The target was a CBS domain protein from Acidaminococcaceae.

Target sequence: MLVKDFMTPNVLTISEDKSMLEARELMKSSAFRRIPVVDDIKRVMGIITDGDVGRTSPSDASTLSRYEANYLLSRLKVRDVMTRDVITVRDNSAIEDVAYILYKHKINALPVVNEDNRLCGIITDSDIFRAFVTIMGIAKSCTRITIDVTDKVGVIADIGGMFRDQGINIISVVTKRNDADTTELTIRADLSQHGMDIIEQIREAGYDVTDISTVKGVE

Starting minibinder sequence: SSPADERRARRIVERFLRQLREARVPPEEVERYREVLEHDTRRILRLYAAGELDESPEAALARLERIRSRMVEIISRKQRERIAREERRRQ

Predicted complex (target, then binder):
């Protein structure tokens, strides 16, 4: 799954030559809490946030009148307030790479650029959450089965064969390494028409089923 | 307008530009701010001479000085944040 499949395309932008007054107006008319700053050919020069607009507005304990504040904003340039060293991602990047960058840098959005290094969208932590829900199939009602395994070679094929032989459709399969020798396998499947025979079969084959839970979907 | 008002206008501009240079604002941006500030101070004095200013030139220039002081605070803070971020990346 790629960034372009989850990003918001055609986002509002601003030039670095515009005033902070213009940035405030654009921020108010946009659903976004941030605006990429771009040049004439849509290269990313920086980013302005609602926090940046708020800190330049004298709506708090400032000594400036409302009139004086508007004058100040009209004379401040976006280039003087914007965050420069902006991390971007490509539209053809993998979603999990974006998730890592957001996590590592403690940020909640990235400008997306195309192969020509020109802005083509924004991807947010909300978009990553949506991608996670999609991958895991969490919106569907299912049975979640957790299995601890000590020898991973052939385990997925062996357990997958049991589901196939019983005609049970698998919604998702996720693996997580616990330590050097053990792996946690989590399978989501619809058992509504098949009962719990698959669980007994897995146990009889020698696999350690550590958790079984029924998850109600939201459809 | 009085020679005192003209001296005050020049002092506002020079103090602001000096503070931007001390904050390591790029010279081309300092020059851009010079042009804007000189235009604004001249406009105040011109409006007074034409009888179109609702207040004394002294009061108008004092207000401009307060606004410019706030601008320096905002710009200087952003420059310090940028410099600190650069130093963290290099370490």

All structures and binding outcomes described here were computed, and none was measured.

## Variant 1

Binding was evaluated for the binder mutations Asp40 to Met, Arg77 to Glu and Arg82 to Ala, which together hurt predicted binding. The variant could not be placed reliably on the target. Binder Asp40, on helix 2, had formed a hydrogen bond with target Tyr71 and a salt bridge with target Arg75, interactions that methionine probably could not replace.

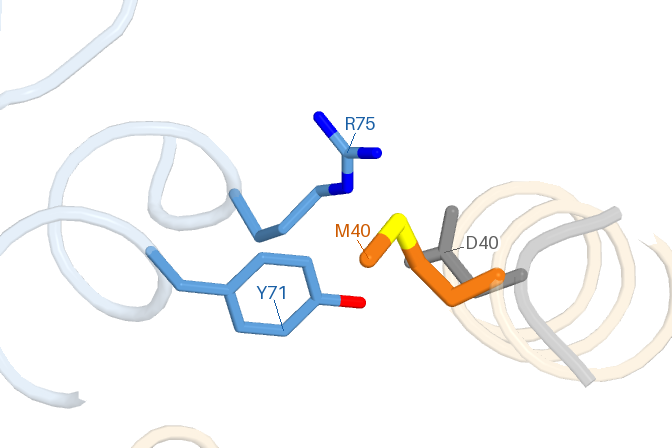
Binder Asp40 to Met, overlaid on the earlier pose near target Tyr71 and Arg75, with the old side chain gray, the new one orange and target residues blue. The close-ups each come from a single predicted structure, whose polar contacts are dashed; the text goes by what most predictions agree on, which may be fewer bonds.

## Variant 2

The form carrying Asp40 to Phe, Ile67 to Tyr and Arg77 to Gln was predicted to perform far worse than the running best. Its binding mode was uncertain. Binder Ile67, on helix 3, had nestled against target Glu68, Tyr71 and Leu72, where tyrosine may have been too bulky.

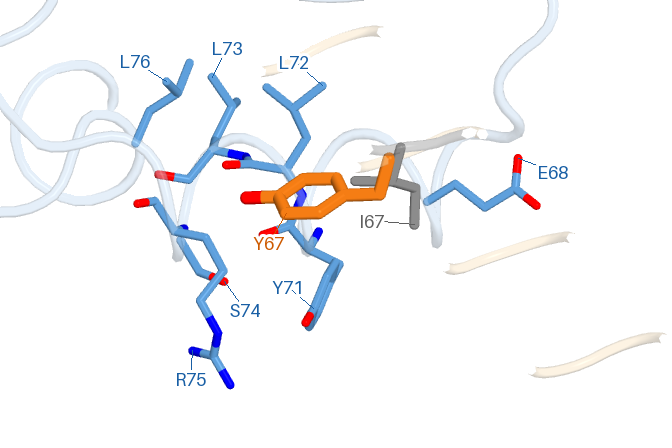
Binder Ile67 to Tyr, overlaid on the earlier pose near target Glu68, Tyr71 and Leu72.

## Variant 3

With Tyr33 to Lys, Asp40 to Val and Leu64 to Ile, predicted binding weakened sharply, and no dependable complex emerged. Binder Tyr33 had hydrogen-bonded to target Asp80, while binder Asp40 and Leu64 had both touched target Tyr71. Two beta-branched replacements may have fitted poorly around that ring.

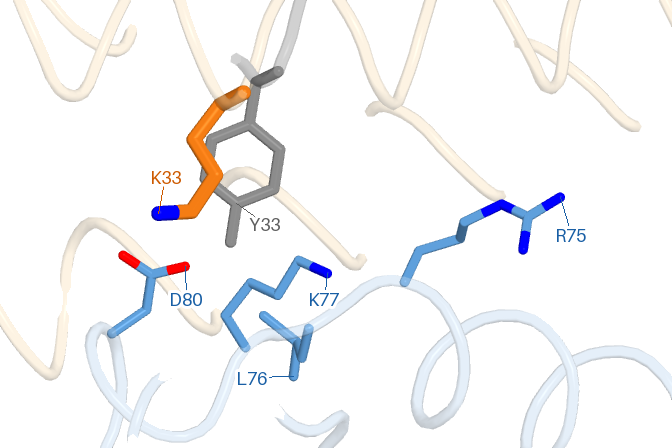
Binder Tyr33 to Lys, overlaid on the earlier pose near target Arg75, Leu76, Lys77 and Asp80.

## Variant 4

Binding was evaluated for Tyr33 to Phe, Ile74 to Leu and Lys78 to Tyr, which greatly hurt modelled binding. The new contacts were unresolved. Binder Ile74 had rested against target Thr56 and Leu76, and binder Lys78 had linked target Asp52 with the backbone of target Val81. Losing the lysine's salt bridge plausibly contributed.

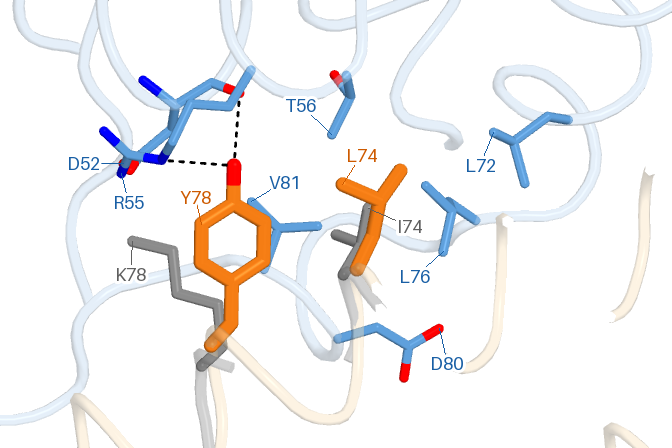
Binder Lys78 to Tyr and Ile74 to Leu, with target Asp52, Thr56, Leu76 and Val81.

## Variant 5

The form carrying Met71 to Leu, Arg77 to Ala and Lys78 to Met was predicted to perform worse than the running best. Its placement was unreliable. Binder Met71 had lain across target Leu72, Arg75 and Leu76, a surface that branched leucine might follow less well, and methionine at position 78 offered no charge for target Asp52.

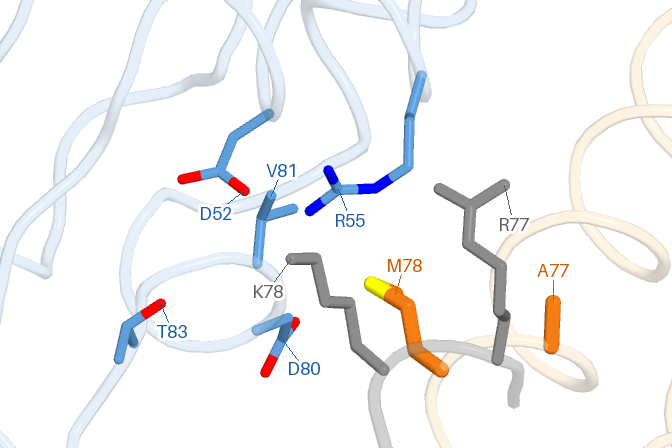
Binder Lys78 to Met and Arg77 to Ala, with target Asp52, Arg55 and Val81.

## Variant 6

With Glu38 to Tyr, Asp40 to Leu and Arg70 to Pro, computed binding fell steeply, leaving the interface undefined. Binder Glu38 had made no lasting target contact, but binder Arg70 had touched target Leu64 and Leu72 and hydrogen-bonded to the backbone of target Arg55. Proline could not donate that bond and probably distorted helix 3.

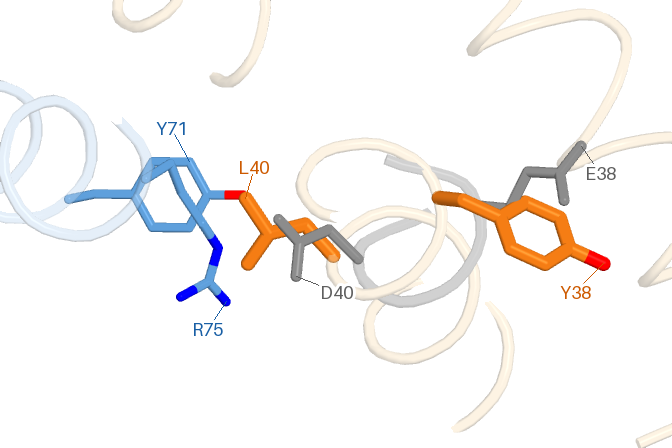
Binder Asp40 to Leu and Glu38 to Tyr, overlaid on the earlier pose near target Tyr71 and Arg75.

## Variant 7

Binding was evaluated for Glu29 to Leu, Arg32 to Leu and Asp40 to Leu, which hurt predicted binding. No trustworthy arrangement was found. Binder Glu29 and Arg32 had sat near like charges, target Asp80 and Arg79 respectively. Any relief of repulsion may have been outweighed by losing the polar contacts of binder Asp40.

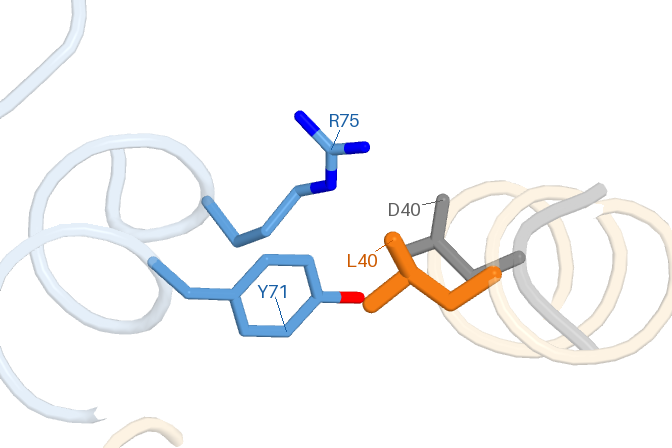
Binder Asp40 to Leu, overlaid on the earlier pose near target Tyr71 and Arg75.

## Variant 8

The form carrying Arg63 to Val, Arg68 to Pro and Arg77 to Lys was predicted to perform far worse than the running best. Its position on the target was unclear. Binder Arg63 had leaned against target Glu68, and binder Arg68 had hydrogen-bonded to target Tyr71. Beyond these contacts, proline may have disrupted helix 3.

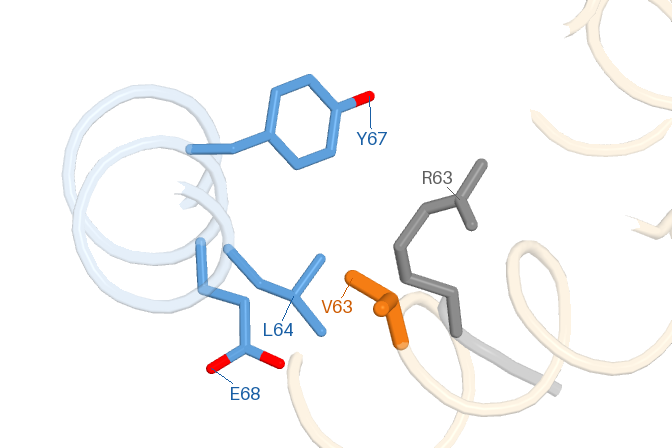
Binder Arg63 to Val, with target Leu64, Tyr67 and Glu68.

## Variant 9

With Arg66 to Lys, Met71 to Ile and Arg89 to Trp, predicted binding weakened, and the complex was poorly defined. Binder Arg66 and Arg89 had formed salt bridges with target Glu68 and Asp85 respectively. Lysine kept its position's charge whereas tryptophan did not, and isoleucine may have lacked methionine's reach.

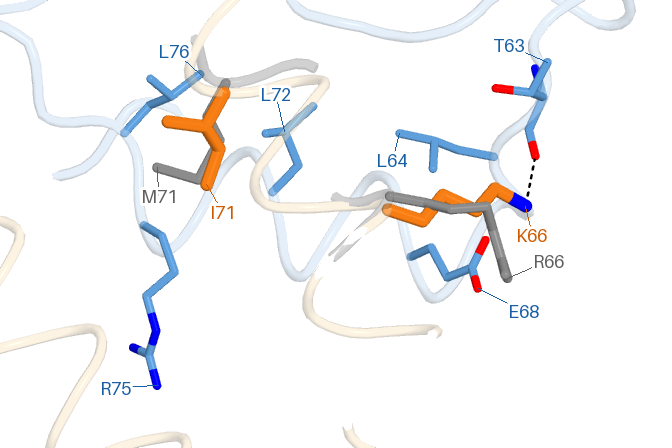
Binder Arg66 to Lys and Met71 to Ile, with target Glu68, Leu72, Arg75 and Leu76.

## Variant 10

Binding was evaluated for Glu29 to Gln, Tyr33 to Thr and Arg82 to Tyr, which helped predicted binding. This variant replaced the starting design as the running best.

Binder Gln29 hydrogen-bonded to target Asp80, where glutamate had presented a like charge. Binder Tyr82 lay against target Asp85, whereas the arginine had pressed against the similarly charged target Arg84. Binder Lys78 also gained a hydrogen bond to target Thr83. Reduced repulsion and the new bonds plausibly outweighed the lost contacts of binder position 33 with target Asp80 and binder Leu64 with target Tyr71.

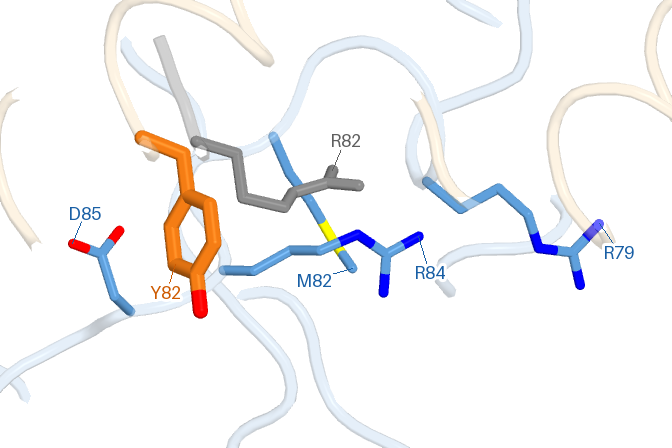
Binder Arg82 to Tyr, with target Arg79, Met82, Arg84 and Asp85.

## Variant 11

The form carrying Gln29 to Leu, Asp40 to Leu and Tyr82 to Glu was predicted to perform far worse than the running best. It adopted no reliable orientation. The leucines could not reproduce the polar contacts with target Asp80, Tyr71 and Arg75, and binder Glu82 may have repelled target Asp85.

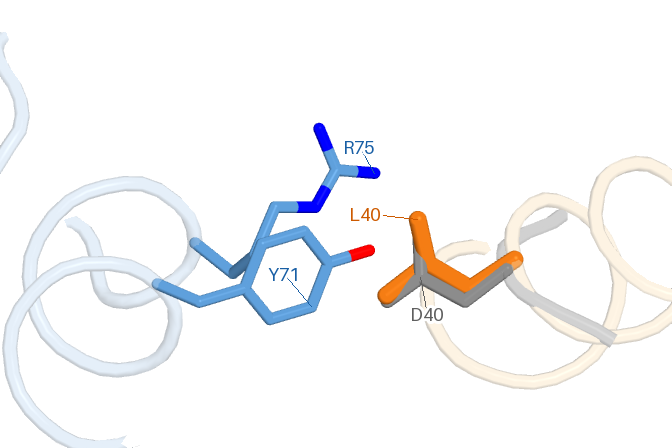
Binder Asp40 to Leu, overlaid on the earlier pose beside target Tyr71 and Arg75.

## Variant 12

With Arg32 to Asp, Arg63 to Phe and Ile74 to Ser, modelled binding weakened greatly, and new contacts could not be assigned. In the running best, binder Arg32 formed a salt bridge with target Asp80, which aspartate would probably repel. Serine at position 74 likely covered target Thr56 and Leu76 poorly, while phenylalanine removed a positive charge beside target Glu68.

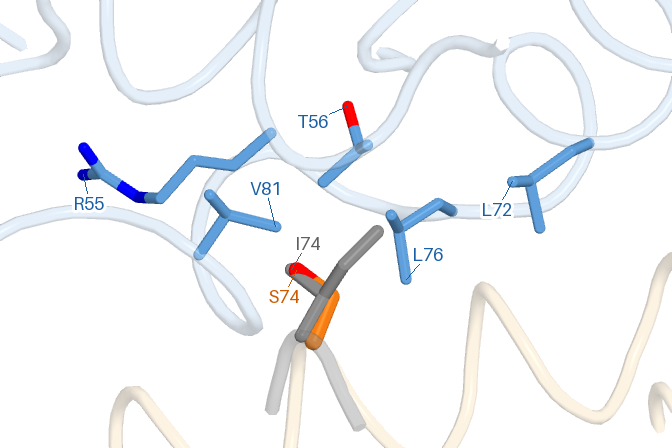
Binder Ile74 to Ser, with target Thr56, Leu72 and Leu76.

## Variant 13

Binding was evaluated for Arg10 to Ala, Ile12 to Met and Arg68 to Phe, which helped predicted binding, and the variant became the running best. Binder positions 10 and 12 lay on helix 1 and position 68 on helix 3, and none touched the target consistently just before or after the change. Binder Leu64 regained contact with target Tyr71, suggesting an indirect effect, but the contacts did not otherwise explain the gain.

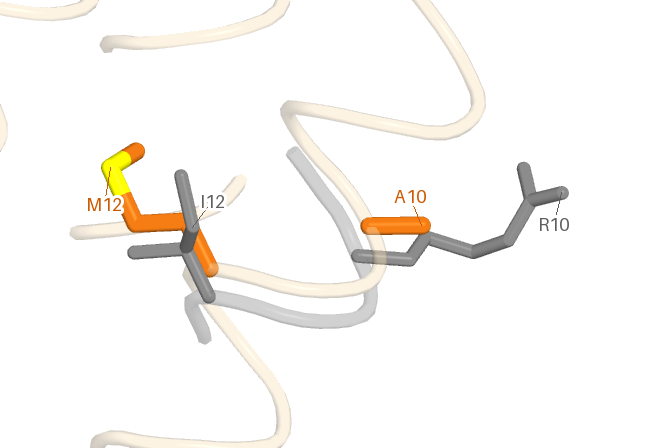
Binder Arg10 to Ala and Ile12 to Met, with no target residue close enough to be drawn.

## Variant 14

The form carrying Val36 to Asp, Asp40 to Val and Lys78 to Arg was predicted to perform far worse than the running best. Its bound geometry was doubtful. Binder Val36 and Asp40 had both met target Arg75, so exchanging them may have misplaced the acid. Arginine at position 78 kept the charge but perhaps fitted poorly among target Asp52, Val81 and Thr83.

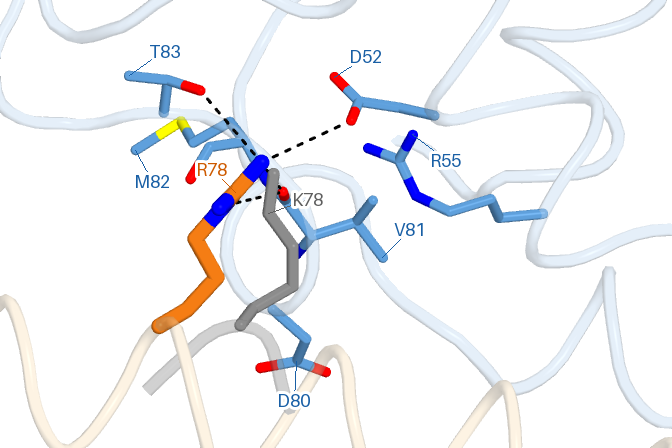
Binder Lys78 to Arg, with target Asp52, Val81 and Thr83.

## Variant 15

With Thr41 to Ser, Ser69 to Ala and Gln79 to Arg, predicted binding held roughly steady, and the mutations were not kept. Binder positions 41 and 69 had no persistent target contact in either form. The hydrogen bond from binder Gln79 to target Arg84 disappeared, suggesting that it contributed little, and binder Arg32 came near that target arginine without evident cost.

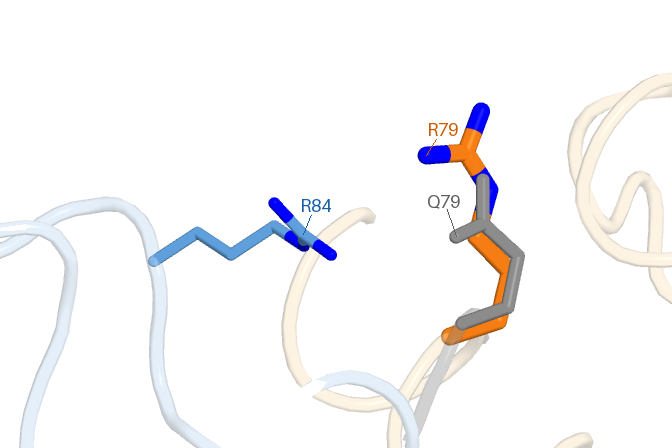
Binder Gln79 to Arg, with target Arg84.

## Final design and target preferences

The best design overall was variant 13, which carried Arg10 to Ala, Ile12 to Met, Glu29 to Gln, Tyr33 to Thr, Arg68 to Phe and Arg82 to Tyr. It was predicted to bind far better than the starting design, through a confidently modelled interface.

Final sequence: SSPADERRAARMVERFLRQLREARVPPEQVERTREVLEHDTRRILRLYAAGELDESPEAALARLERIFSRMVEIISRKQREYIAREERRRQ

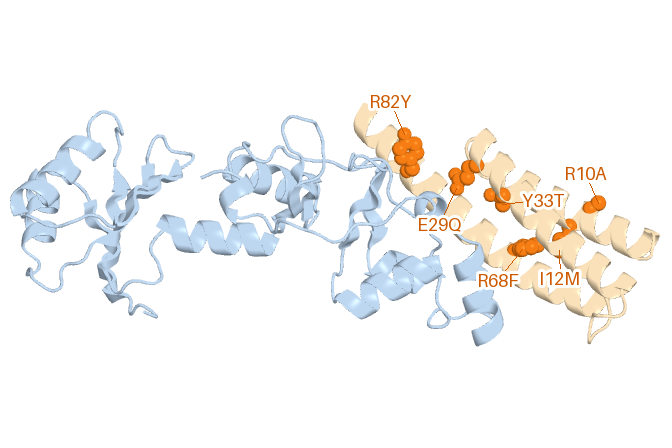
The whole final complex, with the target pale blue, the binder pale orange and side chains that differ from the start as orange spheres.

The predictions favored a nonpolar stripe on binder helix 3, with Leu64, Ile67, Met71, Ile74 and Ile75 covering target Tyr71, Leu72 and Leu76. Around it they favored complementary charges: binder Asp40 for target Arg75, Lys78 for target Asp52, Arg32 for target Asp80, Arg66 for target Glu68, Arg70 for target Asp60, and Arg85 and Arg89 for target Asp85. Neutral Gln29 and Tyr82 suited binder positions that had faced like charges.

The predictions disfavored variants with a hydrophobic residue at binder position 40, proline within helix 3, or replacements of binder Ile67, Met71, Ile74 or Lys78, including conservative ones at the last three. Because mutations were always made in groups, each preference at an individual position remained an inference.